# Mutating a nanobody against a Bosea DUF4326 protein

The surface this nanobody covers is a patch of helices and loops, mixing nonpolar and charged side chains, on a DUF4326 domain-containing protein from Bosea. All structures and binding outcomes here are computed, not measured.

Target sequence: MSAPIRLQLSRRKGFDLQAVSQATNGLDAINVARPSILGNPFIVGTHGTRAECVRLFLAICDGLVPLTLGDGVFEAARAYPYVVEAQTRRLKGKNLACWCTRPKPGEADLCHAAVLLGWVNNDDVETRRAALLPICEAVR

Starting nanobody: QVQLQESGGGLVQAGGSLRLSCAVSGITFSIYYFYWYRQAPGKQRELVAIILSPNTTYYADSAKGRFTISRDNTKNTVYLQMDNLKPEDTAVYYCNAYLFRESYWGQGTQVTVSS

In silico complex, binder last:
Amino acid sequence: MSAPIRLQLSRRKGFDLQAVSQATNGLDAINVARPSILGNPFIVGTHGTRAECVRLFLAICDGLVPLTLGDGVFEAARAYPYVVEAQTRRLKGKNLACWCTRPKPGEADLCHAAVLLGWVNNDDVETRRAALLPICEAVR
Amino acid sequence: QVQLQESGGGLVQAGGSLRLSCAVSGITFSIYYFYWYRQAPGKQRELVAIILSPNTTYYADSAKGRFTISRDNTKNTVYLQMDNLKPEDTAVYYCNAYLFRESYWGQGTQVTVSS
């Protein structure tokens, strides 16, 4: 069985995410870039560098205590682990797409979609930690 | 074996300062999130501060403006600088390391603020 991977969206004419996903490894794809409910709520430049925004995304997936955001935005961020959990069945086994540039060989994928891949495709804590460790090390 | 060892507690007069340290071994320090909690006699343990990275910190309302959490990845140590201490800050302070729903706790260090 093919392993789910992170795909890069394109604005080129004729780009078809499902066609690209099927050609790559035979899996369906889900676009998790904003404005999707699964998009990273932390914006590069506003909330930090790309690494800092991915670190914050890891923290809210992990259910960590909320950030300095106001109650309304804070409530949305606090709810995010439950959103991911409710979506797990839909996301599991699917390729996940975002606009982020693909990493070079050997480099961690600094993209919230890569975090979601590791999270939803690994049910137990140890395998999830192993899958996400390269990103954790890269954004430390 | 993972170990967290708090130090730097003690008796201080109101308005004074203390710096707590938490020395950490047995884990890859740089990827963990760290927390300071405190617990006064007869009260529930409460969150004081969180540090996700050197530049990403969060504070409980009771600590904002007075306490500063920091970390030194070269010394594998987390700090809590406590300024303008008040009698209500009297508690046992605990260091906590957290990643992926697993956490490790220190034994705590007593802070006593006299009026």

Numbering is sequential along each chain, not an antibody scheme. Mutations are always in the binder, and each mutant is compared with the parent sequence, the best design so far.

## 1. T28D

Problem: T28, in CDR1, has no steady target contact. Is T28D a predicted gain or loss for binding?

Solution: Seemingly a gain, and T28D joins the parent sequence. D28 sits near the target's like-charged E137, which hardly explains it. Elsewhere, binder L47 and I50 now meet target P66 and binder E102 no longer lies near target E126, so the benefit may be indirect.

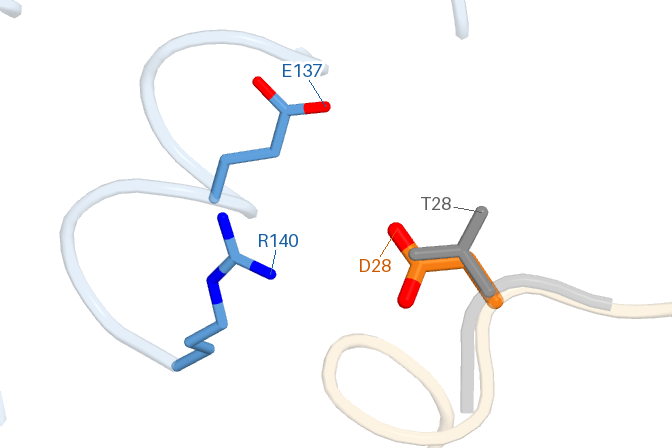
T28D near E137 and R140, with the old side chain gray, the new one orange and target residues blue. In every panel, a dashed line is a polar contact in that particular model; the text follows the consensus of the predictions, so the two can differ.

## 2. F100H

Problem: F100, in CDR3, nestles among target W119, R129, L132 and C136, its backbone hydrogen-bonding to D62. Is predicted binding stronger or weaker with F100H?

Solution: Much weaker. No reliable pose emerges. Histidine is probably too small and polar for this largely nonpolar pocket.

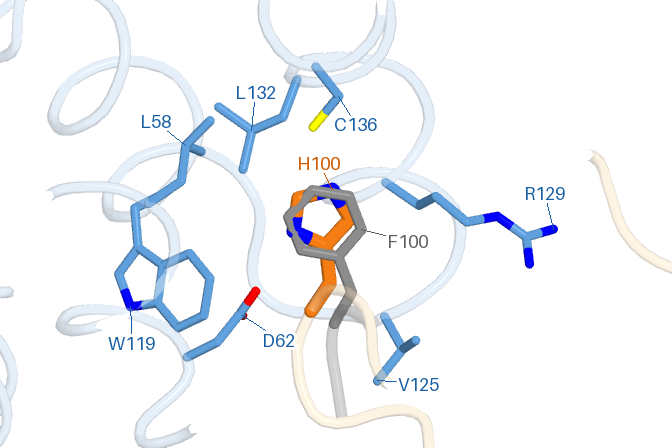
F100H among target W119, R129, L132 and C136.

## 3. I31E

Problem: I31, in CDR1, rests against target C136 and E137. Does I31E raise, lower or preserve predicted binding?

Solution: It lowers it sharply, leaving the placement uncertain. Glutamate likely trades nonpolar contact for repulsion from E137.

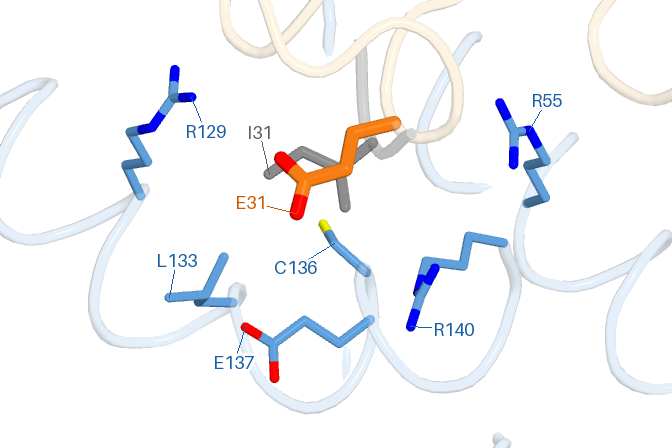
I31E beside target C136 and E137.

## 4. Y33K and S53E

Problem: Y33, in CDR1, touches target R55, A59 and L64 and hydrogen-bonds to R55's backbone. S53, in CDR2, also touches R55. Could Y33K with S53E boost predicted binding?

Solution: No, it likely reduces binding greatly, and no dependable complex results. Losing the ring or adding an acid could be responsible; this mutant cannot separate them.

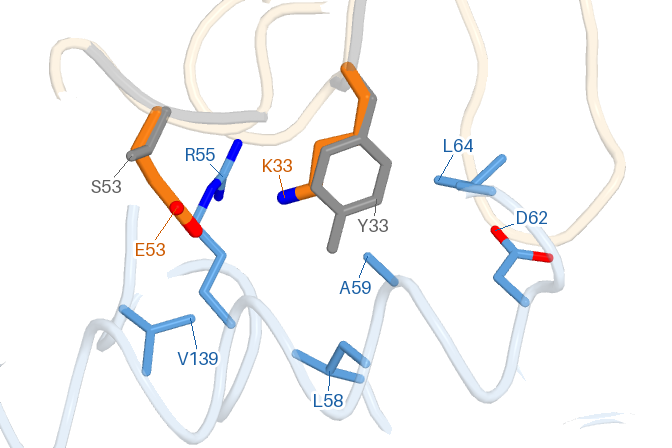
Y33K and S53E, overlaid on the parent's pose, near target R55, A59 and L64.

## 5. F100Y

Problem: F100Y adds a hydroxyl to the ring lying among target W119, R129, L132 and C136. Would you predict a gain or a loss?

Solution: Seemingly a large loss, with no convincing pose. The pocket may offer the hydroxyl neither room nor a partner.

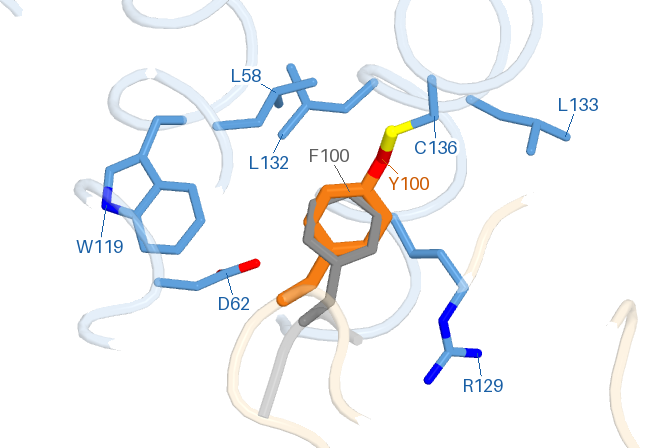
F100Y among target W119, R129, L132 and C136.

## 6. F100E

Problem: F100E puts an acid where the ring touches target R129 and its nonpolar neighbors. Pick the word for predicted binding: stronger or weaker?

Solution: Weaker by far, and the binder's position is unresolved. Any attraction to R129 probably cannot repay burying a charge and losing the ring.

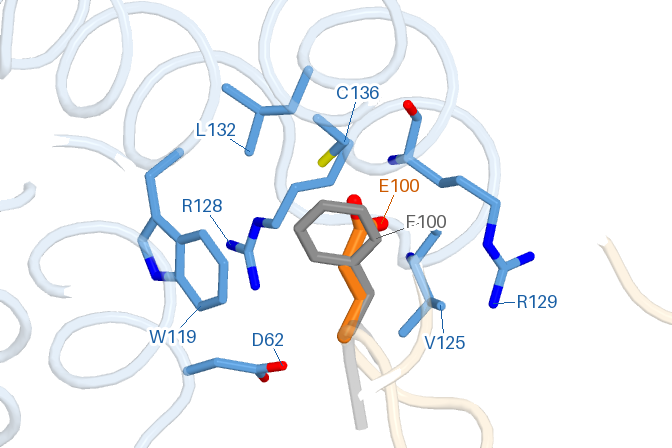
F100E, overlaid on the parent's pose, near target D62, W119 and R129.

## 7. R101K

Problem: R101, in CDR3, hydrogen-bonds through its backbone to target D62 and lies near the like-charged R128. Does R101K raise, lower or preserve predicted binding?

Solution: It roughly preserves it, and the parent sequence stays. K101 only grazes D62, suggesting that arginine's particular contacts are dispensable.

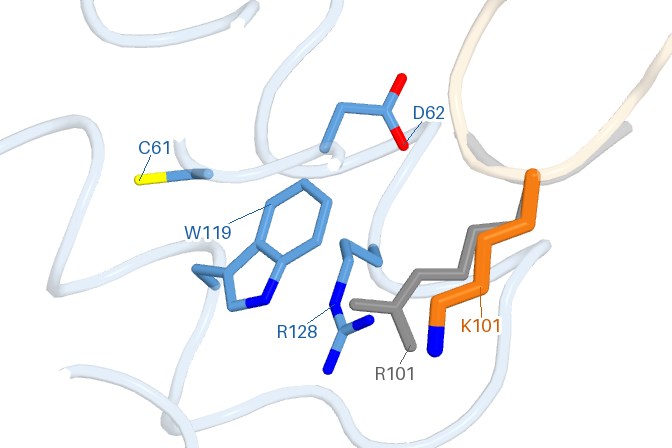
R101K near target D62 and R128.

## 8. Y33N and F100T

Problem: Y33 covers target R55, A59 and L64, while F100 fills the pocket by W119. Could Y33N with F100T improve predicted binding?

Solution: No, binding likely falls steeply, with no trustworthy pose. Both small polar replacements presumably leave gaps, though their separate costs are unknown.

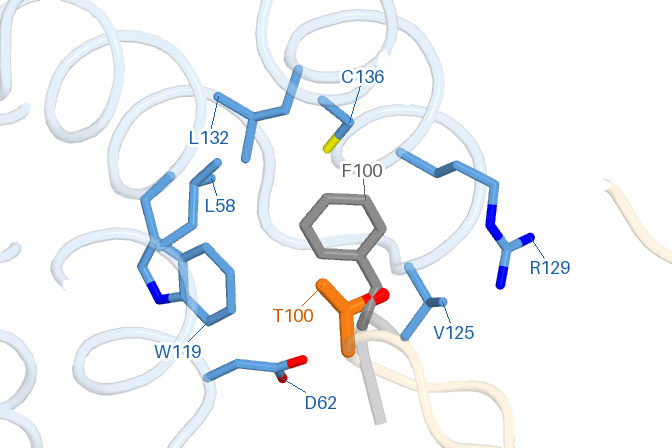
F100T, overlaid on the parent's pose, near target W119, L132 and C136.

## 9. R101F

Problem: R101F removes the positive charge near target R128, at a position whose backbone bonds to D62. Is it a predicted gain or loss?

Solution: Seemingly a heavy loss. The mutant has no credible placement, and the old contacts do not explain why.

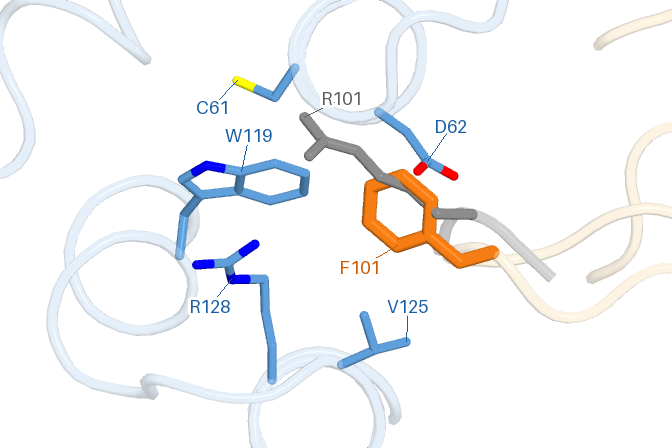
R101F near target D62, V125 and R128.

## 10. Y58R and R101Y

Problem: Y58, in CDR2, leans on target L69 and F74; R101 lies by target D62 and R128. Is predicted binding stronger or weaker with Y58R and R101Y?

Solution: Stronger, and both enter the parent sequence. R58 keeps the old contacts and adds a salt bridge to target D71, while Y101 meets target V125. Binder L52 and T56 pick up target F74, with L52 leaving A59. The bridge plausibly helps, but neither mutation is isolated, and R101F shows that a ring at 101 is not enough.

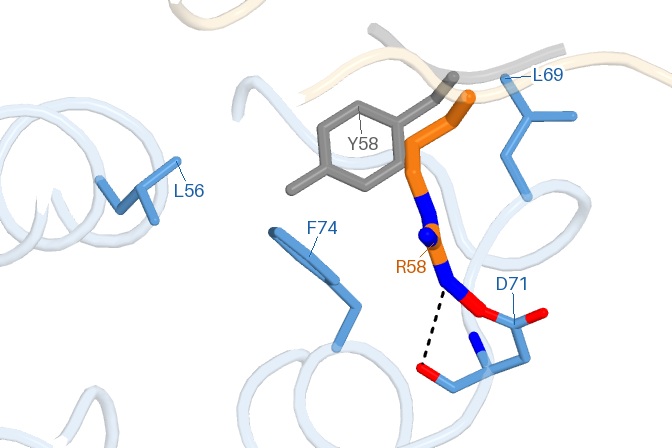
Y58R near target L69, D71 and F74.

## 11. I31E and E102A

Problem: I31 touches target C136 and E137, and E102, in CDR3, forms a salt bridge with target R129. Does I31E with E102A raise, lower or preserve predicted binding?

Solution: It lowers it greatly, and no pose is well supported. I31E alone did likewise earlier, so the bridge's worth remains unknown.

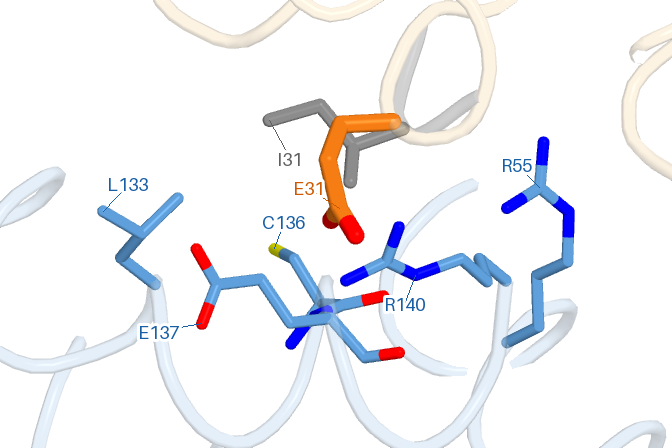
I31E, overlaid on the parent's pose, near target C136 and E137.

## 12. Y59H

Problem: Y59, in CDR2, just brushes target L69. Could Y59H boost predicted binding?

Solution: No, binding likely stays level, and Y59 is retained. Histidine makes the same glancing contact, so this position seems peripheral.

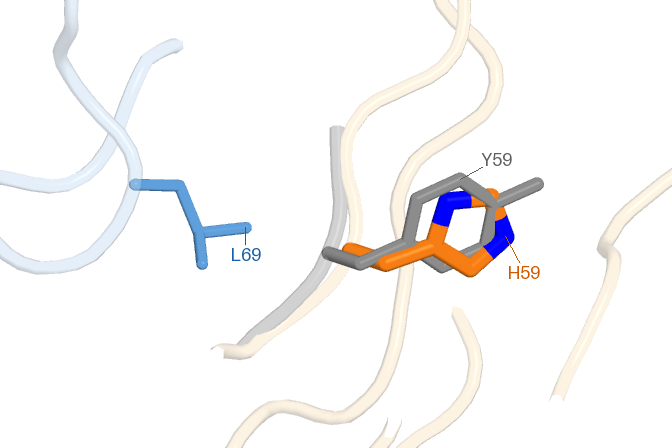
Y59H beside target L69.

## 13. F100Y

Problem: In the current parent sequence, F100 touches target L58 as well as W119, R129, L132 and C136. Is F100Y a predicted gain or loss here?

Solution: Seemingly a large loss, again without a reliable pose. The repeat suggests that the pocket itself disfavors the hydroxyl.

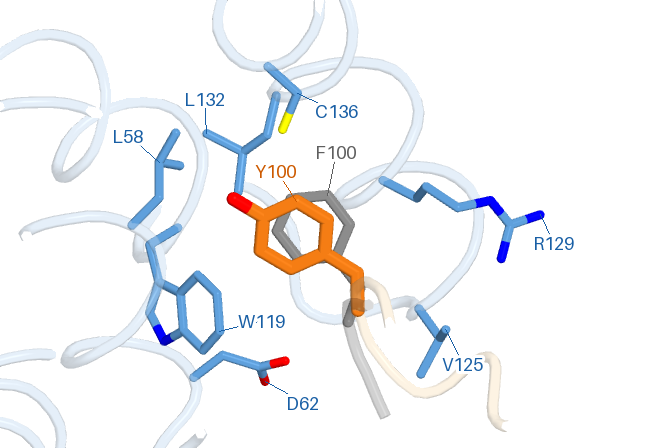
F100Y among target L58, W119, L132 and C136.

## 14. F100W

Problem: F100W puts a larger ring system where F100 meets target L58, W119, R129, L132 and C136. Is predicted binding stronger or weaker?

Solution: Weaker, though less drastically than with the other replacements. W100 keeps the backbone bond to target D62 and most contacts, exchanging L58 for L133. Its nonpolar face probably suits the pocket better than its bulk does.

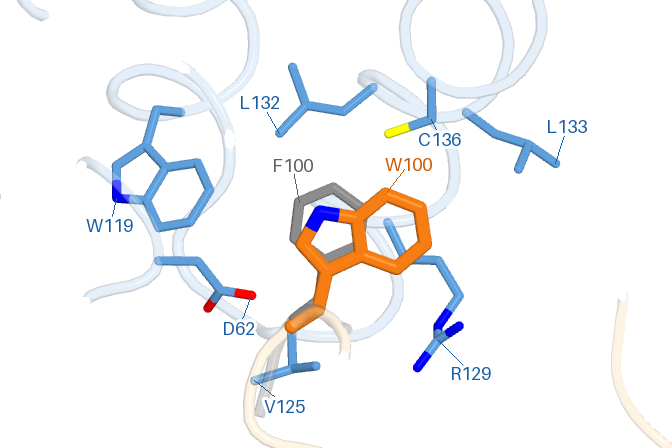
F100W among target W119, L132, L133 and C136.

## 15. S53D and Y98D

Problem: S53 now skims target R55, and Y98, in CDR3, lies against target D62 and L64. Does S53D with Y98D raise, lower or preserve predicted binding?

Solution: It lowers it severely, leaving no clear pose. D98 may repel target D62, but S53D could also contribute.

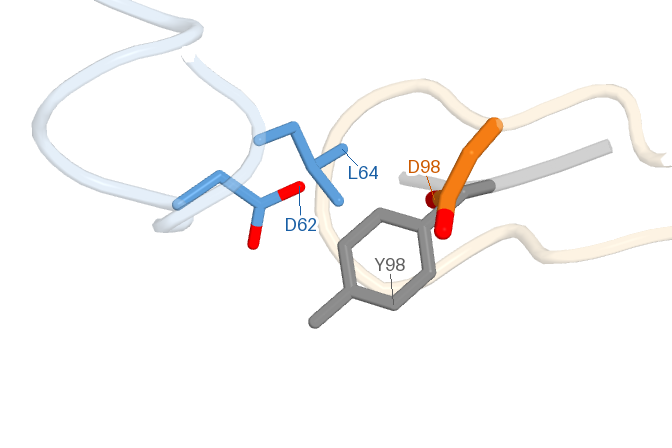
Y98D near target D62 and L64.

## 16. Y98R

Problem: Y98R places a long, positive side chain where tyrosine touches target D62 and L64. Could it boost predicted binding?

Solution: Yes, it likely boosts binding greatly, and Y98R joins the parent sequence. R98 keeps the L64 contact, binder Y35 gains target P66, and F100 loses target L58. Positive charge may suit the neighborhood of D62, but no salt bridge appears, so the contacts leave much of the gain unexplained.

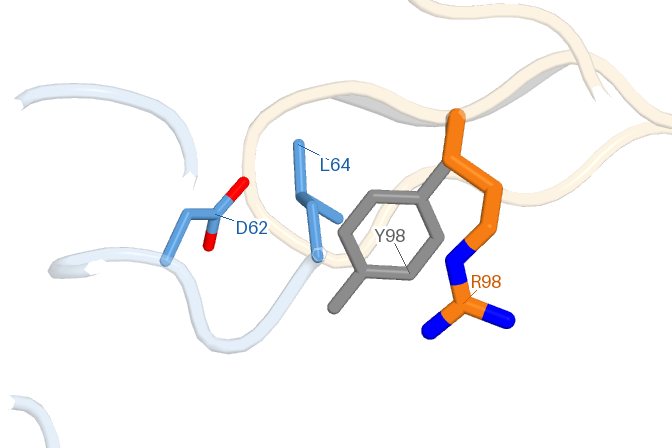
Y98R near target D62 and L64.

## 17. S53E

Problem: S53 makes only faint contact with target R55. Is S53E a predicted gain or loss?

Solution: Seemingly a large loss, and S53 stays. E53 presses against target E52, binder N55 loses its hydrogen bond to that residue, and binder I31 loses target C136. Repulsion between the acids is the likely cause, and may also have hurt the earlier double mutants with an acid here.

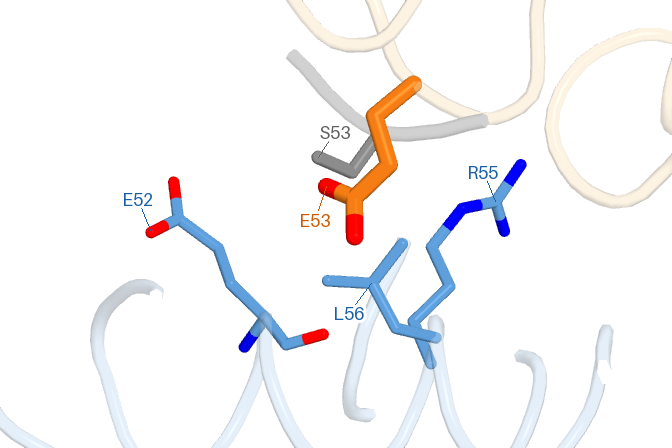
S53E near target E52, R55 and L56.

## What this target wants

The best design carries T28D, Y58R, Y98R and R101Y, and is predicted to bind far better than the start, with a confidently modelled interface.

Its sequence: QVQLQESGGGLVQAGGSLRLSCAVSGIDFSIYYFYWYRQAPGKQRELVAIILSPNTTRYADSAKGRFTISRDNTKNTVYLQMDNLKPEDTAVYYCNARLFYESYWGQGTQVTVSS

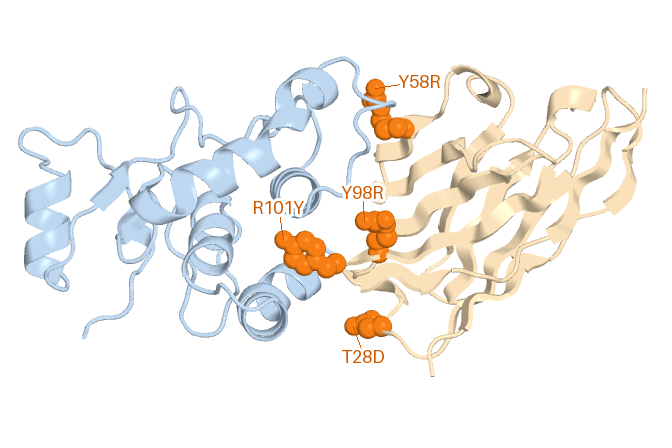
The whole final complex, target pale blue and binder pale orange, with side chains that differ from the start as orange spheres.

The predictions favor phenylalanine at binder position 100, in the pocket of target W119, R129, L132 and C136; smaller, polar and bulkier replacements all fare worse. They favor nonpolar isoleucine at 31 against target C136 and E137, and arginine at 98 beside target L64. Tyrosine at 33, over target R55, A59 and L64, looks worth keeping, though it is never changed alone.

Arginine at 58, bridging to target D71 while touching L69 and F74, is favored as a pair with tyrosine at 101. Position 53 seems best left small and neutral, while 59 tolerates histidine.

The predictions disfavor acids at 31, 53 and 100, probably at 98 too, and phenylalanine at 101. Nearby like charge is not always costly, however: aspartate is favored at 28, close to target E137, where the original residue makes no steady contact.